Reshaping a minibinder against an arabinanase C-terminal domain protein

The binder covered a patch of strands and neighbouring loops on its target, an extracellular endo-alpha-(1->5)-L-arabinanase C-terminal domain-containing protein from Sphingobacteriales bacterium UPWRP_1. This surface mixed nonpolar side chains with acidic and basic ones.

Target sequence: MRNSSYILIIAMLFLSFTACNKGTDKIAGSWERFDDESSGTVVKVEKVGDAFEGKITHASGNLAELGFEEGDVKWKEIAPDTNEKKRYSGKDLVKAIDNNNQVAKTEYVDIYFEFLSNDIMQVLDSSGAQGGTSRPQKWRRIN

Starting 64-residue binder: MIKRIKISFKELKKLFKRKFSDDYFNEKAFQKDIKPIFLELKKEIKKDVSVLIYFDYVIFYIDV

Predicted structure:
């Protein structure tokens, strides 16, 4: 009988720890690109250290043609934007090609994440994040 | 040394004197308006130049 009380206390402590971990950031999850030439590409976002990373779990369309593959870190250093609570900042992996369709330049460039809803977000460059007319990338949550 | 030259789709339209669709979020509009320009640029790209199509602009990387 006395052991049951310790089990309940341990379970409550475990539930408290689990509840703290369930404060999952809204950026986390799997995101599918849609409505453009790379539609069907999936990036899984999860916490890595003090920030979030997005790894490709499926490459499609132009991204697949550029040689993006499962496991590539598409997005890194994702964190809440210091100037705007509703948005995140991060870096995006880009690849430029030469006249032989070979990747000649790879780099990470600054991007921003804005949510239209809990399940729809847009990726923007600096101009788009400042209210410009940049063409956003559209992503939808799939889990 | 690599130099970056960024040219918006609007400026490409002006340079190539082409009419562009305003609907850049539609795959059909992208294939019609932007991809053919990229294919033309690919034919003219020198060995030391590479191209990125991004958001609503193109970036040329030129090795000087």
């Amino acid at each position: 009988m006395r052991n049951s009380s310790y089990i309940l206390i341990i379970a409550m402590l475990f539930l408290s720890f689990t509840a703290c971990n369930k404060g999952t950031d809204k950026i986390a999850g799997s995101w599918e690109r849609f409505d453009d030439e790379s539609s069907g590409t999936v990036v899984k976002v999860e916490k890595v250290g003090d920030a979030f990373e997005g790894k490709i779990t499926h490459a499609s369309g132009n991204l697949a043609e550029l040689g993006f593959e499962e496991g590539d870190v598409k997005w890194k250093e994702i964190a809440p934007d210091t100037n705007e609570k509703k948005r995140y900042s991060g870096k995006d992996l880009v690849k430029a090609i030469d006249n032989n369709n070979q990747v000649a330049k790879t780099e990470y460039v600054d991007i921003y994440f804005e949510f239209l809803s809990n399940d729809i977000m847009q990726v923007l460059d600096s101009s788009g994040a400042q209210g410009g007319t940049s063409r956003p990338q559209k992503w939808r949550r799939i889990n | 040394m690599i130099k970056r030259i960024k040219i918006s789709f609007k400026e490409l339209k002006k340079l190539f004197k082409r009419k562009f669709s305003d609907d850049y979020f539609n795959e059909k509009a992208f294939q019609k308006d932007i991809k053919p320009i990229f294919l033309e640029l690919k034919k003219e790209i020198k060995k030391d130049v590479s191209v990125l199509i991004y958001f609503d602009y193109v970036i040329f990387y030129i090795d000087v």

All structures and outcomes here were computed, with the effect of each swap judged from a modelled complex and never measured.

At the start, the binder's second strand made a backbone hydrogen bond from V51 to target I97. Binder Y54 lay on target V94 and V109, while binder F55, in the following loop, nestled among target I111, V123, L124, D125 and Q137. Each variant was built on, and compared with, the best design so far, called the baseline.

R4H/Y54R was predicted to diminish binding. In the binder's first strand, R4 had formed a salt bridge with target E107, which a shorter, mostly neutral histidine would struggle to keep. Y54 had hydrogen-bonded to target D92 while covering the valines, and arginine brought charge to that greasy spot. The variant could not be placed reliably, and either swap could have been responsible.

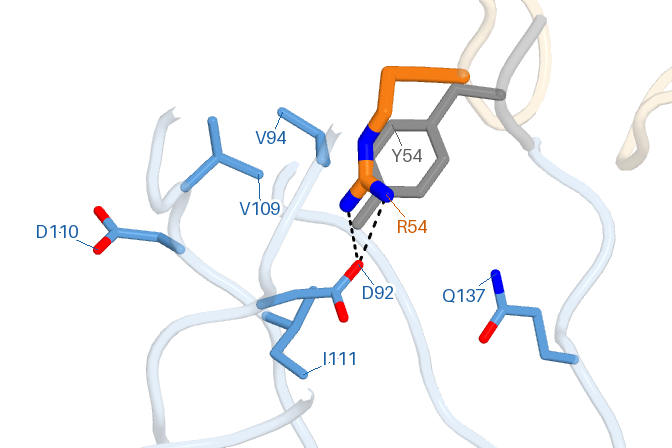
Y54R near target D92, V94 and V109, with the old side chain gray, the new one orange and target residues blue. Only one of the repeated predictions is pictured each time, with dashes for its possible hydrogen bonds; the description keeps to bonds found in a majority of the models.

F30Y/F55W also diminished predicted binding. Binder loop residue F30 had made no lasting contact, whereas F55 was surrounded by target side chains. Tryptophan may have been too bulky there, but the complex was uncertain and the two swaps were not separated.

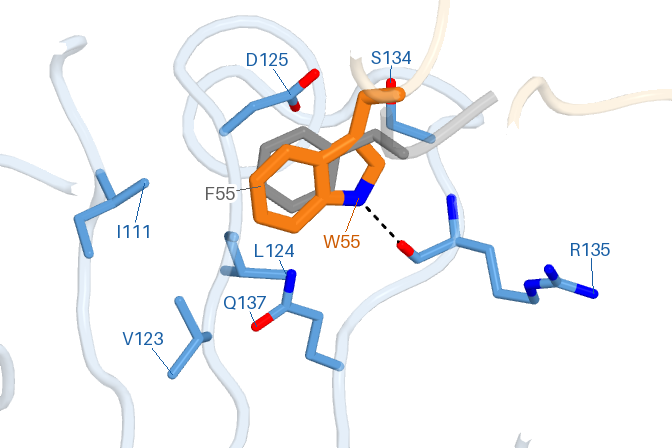
F55W among target I111, V123, L124, D125 and Q137.

D56L was predicted to diminish binding sharply, and left no dependable binding position. Binder D56 had rested against target S134, close to the like charge of target D125. Those contacts did not explain why removing the charge cost so much. Aspartate often stabilizes turns, so it may have shaped the loop carrying F55.

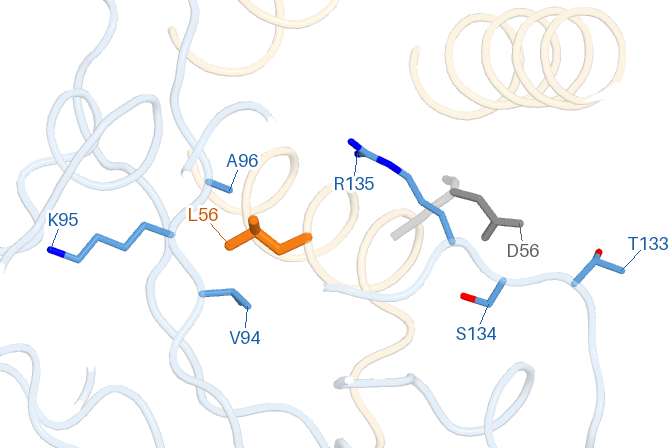
D56L with the two designs superposed, showing target T133, S134 and R135.

I2T/E27G was predicted to boost binding and became the baseline. In the first strand, T2 met target K105, where isoleucine had made no steady contact, and binder D63 gained a salt bridge to the same lysine. Binder loop residue E27 had grazed target E37, while glycine stayed clear. Losing an acid near another acid may have helped, though neither swap was tested alone.

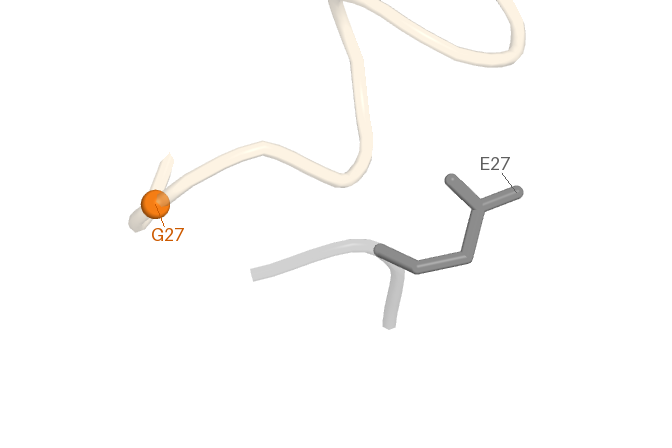
E27G with the two designs superposed and no target residue near enough to draw.

With Y54H, predicted binding diminished. Histidine kept the hydrogen bond to target D92 and the contact with V94, but no longer reached V109. Binder Y57 also lost its hydrogen bond to target D125. This suggested that the larger ring's nonpolar coverage mattered beyond its hydrogen bond.

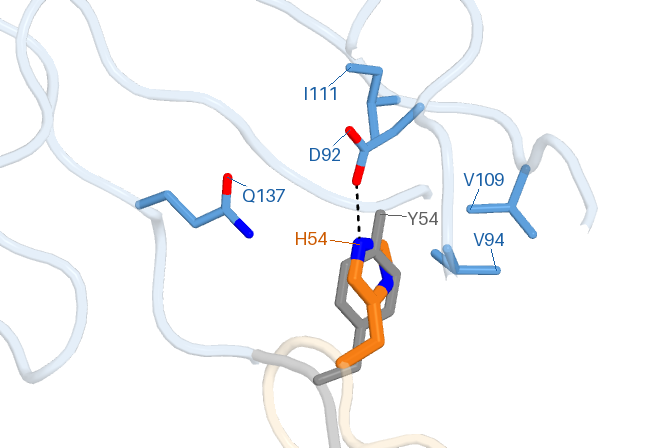
Y54H beside target D92, V94 and V109.

T2Y left predicted binding about the same, so threonine stayed. Tyrosine leaned on target K105 just as threonine had. Hydrogen bonds appeared from binder G27 to target N62 and from binder K42 to target N99, without a net benefit.

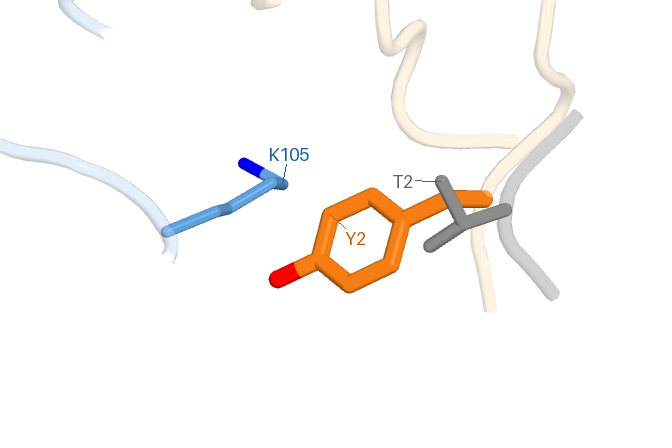
T2Y next to target K105.

For Y57I/Y61N, the prediction was greatly diminished binding. Both tyrosines belonged to the binder's third strand. Y57 had hydrogen-bonded to target D125, and Y61 had covered target A96, K105 and E107 while hydrogen-bonding to E107. Isoleucine lacks a hydroxyl and asparagine lacks a broad ring, so either loss might explain why no clear complex emerged.

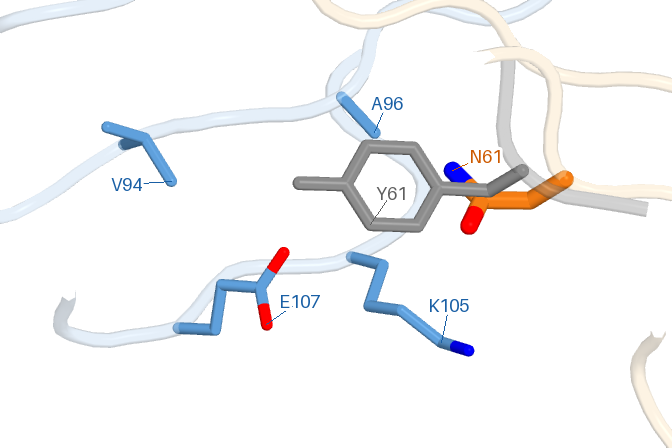
Y61N near target A96, K105 and E107.

K35T/V51F/Y54M/Y57L was predicted to diminish binding severely. Binder K35, in the second helix, had only brushed target N99, but the other swaps altered the strand residue paired with target I97 and removed the hydroxyls that bonded to target D92 and D125. The resulting model was too uncertain to apportion blame.

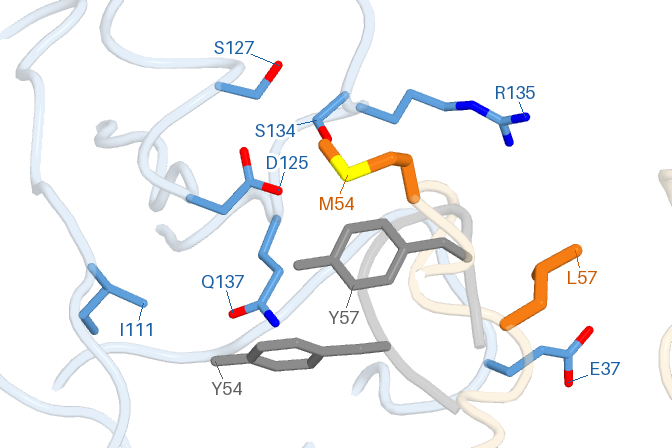
Y54M and Y57L with the two designs superposed, showing target I111, D125, R135 and Q137.

K42E/L52A boosted predicted binding and was carried forward. On the second helix, E42 hydrogen-bonded to target N99, which lysine had scarcely touched in the baseline. On the second strand, A52 kept leucine's contact with target A96 but gave up V94. Binder N26 also came to rest on target E37. The new hydrogen bond or a closer fit around the small alanine could have contributed.

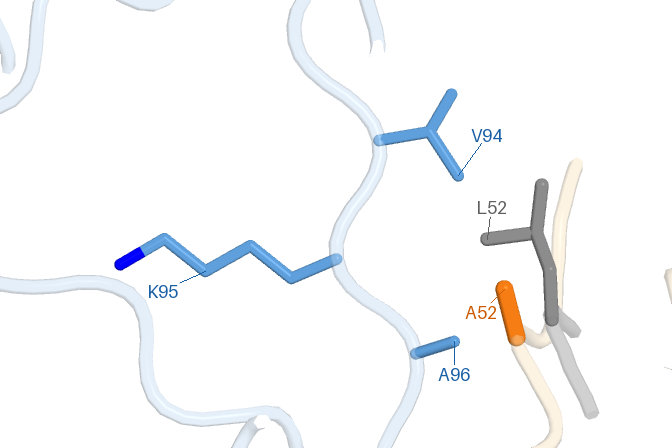
L52A facing target V94, K95 and A96.

E42K/Y54W was predicted to make little difference and was not kept. Restoring lysine lost the hydrogen bond to target N99. Tryptophan preserved the bond to target D92 and the contacts with V94 and V109, and extended to I111 and D125. A large aromatic thus seemed acceptable at binder position 54, although a gain from one swap could have masked a loss from the other.

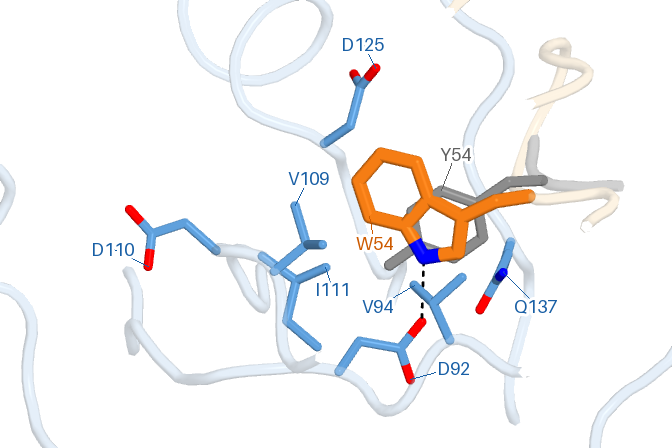
Y54W over target D92, V94, V109, I111 and D125.

Predicted binding was essentially unchanged by R4M, and the baseline stood. Methionine gave up the salt bridge and hardly reached target E107, while binder D56 gained a hydrogen bond to the backbone of target R135. The salt bridge appeared dispensable, as solvent-exposed ones often are.

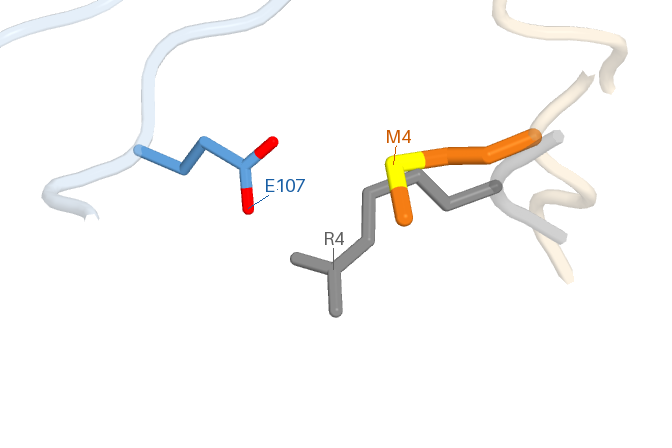
R4M beside target E107.

F55Y/D63I was predicted to diminish binding. Tyrosine hydrogen-bonded to the backbone of target V123 and touched R135 and P136, but lost phenylalanine's contact with I111. In the third strand, isoleucine abolished the salt bridge from binder D63 to target K105. Poorer nonpolar packing, the lost charge pair or both may have outweighed the new bond.

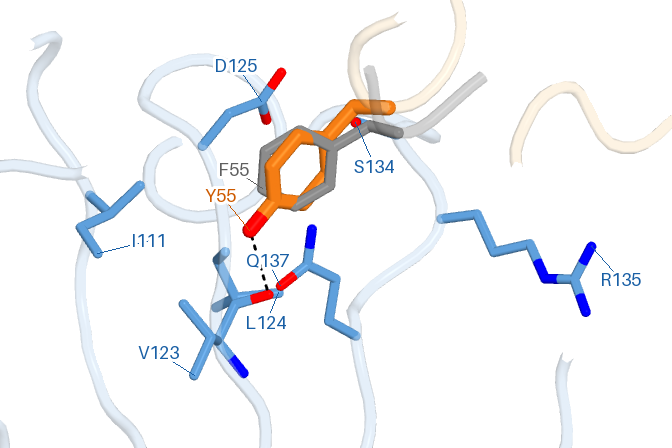
F55Y among target I111, V123, L124, R135 and Q137.

K6E/Y24K/F25S/F38Q was predicted to boost binding, giving a new baseline. Binder position 6 stayed off the target. In the binder's loop, K24 exchanged tyrosine's contact with target R135 for a salt bridge to D35, and S25 merely skimmed target D36 and E37, losing a backbone hydrogen bond to N62. On the second helix, F38 had lain against target D98 and N99, whereas Q38 hydrogen-bonded to the backbone of I97 and still touched N99. Binder K35 also bonded to the backbone of target D98. Polar side chains plausibly suited this polar edge, but the gain belonged to the whole set.

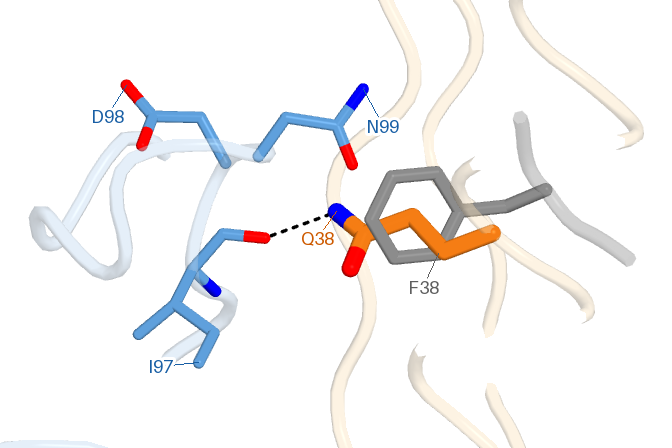
F38Q alongside target I97, D98 and N99.

K24Y had no appreciable effect on predicted binding, and lysine was retained. The restored tyrosine lost the salt bridge to target D35 and only grazed E37. That bridge was therefore unlikely to have driven the previous gain.

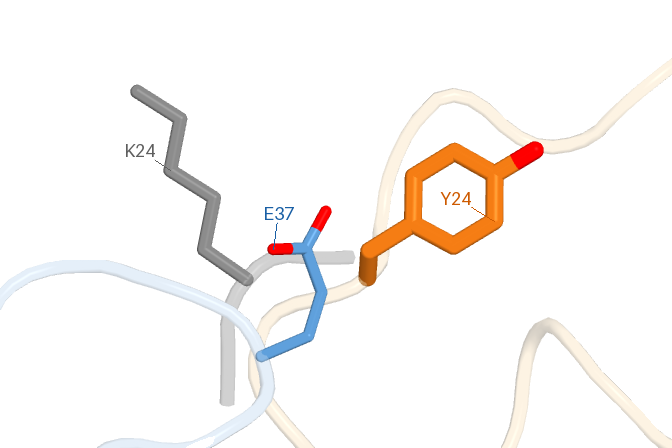
K24Y near target E37, with the two designs superposed.

The single swap Q31L was predicted to boost binding and joined the baseline. In the second helix, glutamine had made only glancing contact with target E65 and N101. Leucine settled against target I97 and E65, and its backbone hydrogen-bonded to target N62. Nearby, binder K28 met target E37, and A29 formed backbone hydrogen bonds with E37 and N62. Nonpolar packing probably helped seat the helix and the loop before it.

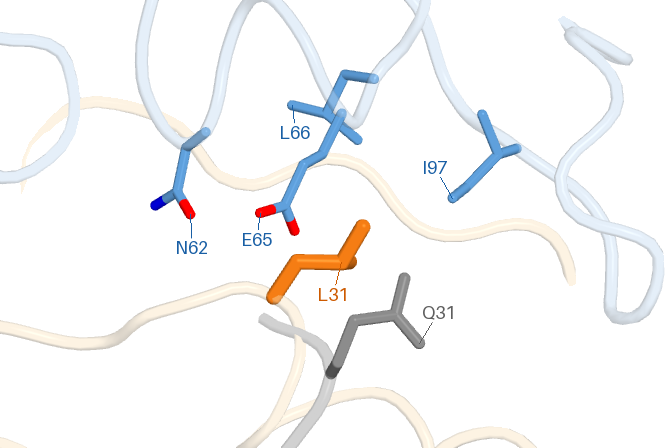
Q31L with the two designs superposed, showing target N62, E65, L66 and I97.

G27D/V51W/I53N/D56T was predicted to diminish binding drastically, with no trustworthy placement. Binder G27 had made a backbone hydrogen bond with target R135, and D56 had bonded to that residue's backbone. Binder V51 had paired with target I97, while I53 lightly touched target N62 and L66. A stiffer loop, a crowded strand or an altered turn could each have been at fault.

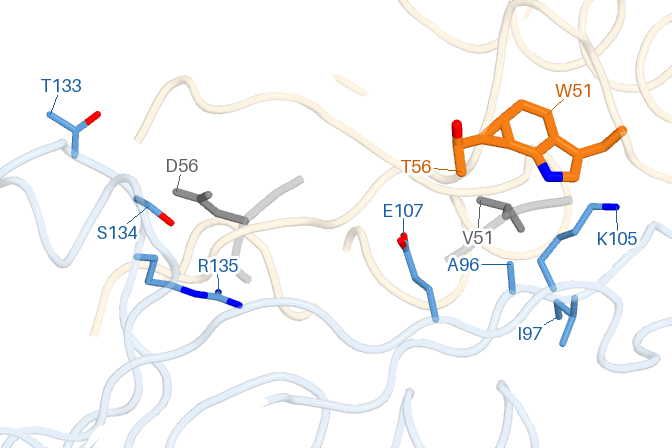
D56T and V51W with the two designs superposed, showing target A96, I97, S134 and R135.

K35R/Y54H diminished predicted binding. Arginine kept lysine's hydrogen bonds to target N101 and the backbone of D98. Histidine again held target D92 and V94 but lost V109, and binder F55 and L31 lost backbone hydrogen bonds to target R135 and N62, respectively. Since Y54H had been unfavorable alone, it was the likelier cause.

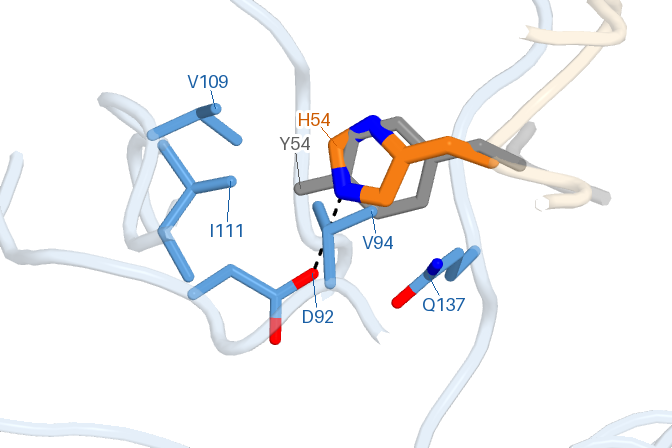
Y54H near target D92, V94, V109 and I111.

The best design overall was the Q31L variant, which also carried I2T, K6E, Y24K, F25S, E27G, F38Q, K42E and L52A. Its modelled interface was confident, and it was predicted to bind far better than the start.

Final binder: MTKRIEISFKELKKLFKRKFSDDKSNGKAFLKDIKPIQLELEKEIKKDVSVAIYFDYVIFYIDV

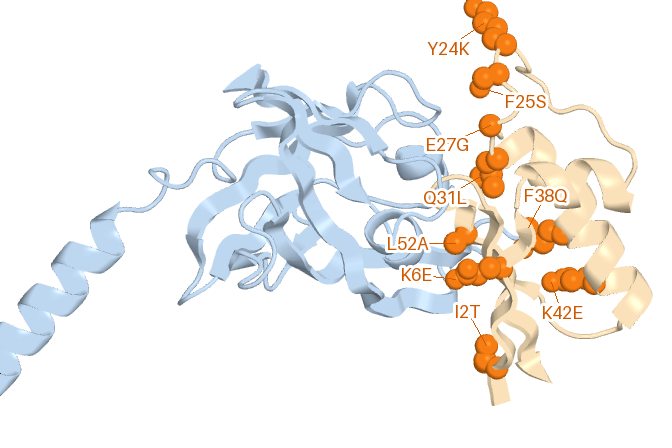
The final complex, with the target pale blue, the binder pale orange and side chains that differ from the start as orange spheres.

For this target, the predictions favored a binder strand paired with target I97 through V51, followed by a large aromatic at binder position 54 that could both reach target V109 and hydrogen-bond to D92. The best design kept F55 against target I111, V123 and L124, aspartate at 56, and tyrosines at 57 and 61 facing target D125 and E107. On the binder's second helix, leucine was favored at 31. Polar residues at 35, 38 and 42 along target I97 to N101 accompanied the gains, as did small residues at 27 and 52, though none was tested alone. Binder positions 2, 4 and 24 tolerated the alternatives tried singly. The clearest swaps to avoid were Y54H and D56L, with more tentative warnings against enlarging binder V51 or F55, replacing the third-strand tyrosines, or removing the charge on binder D63.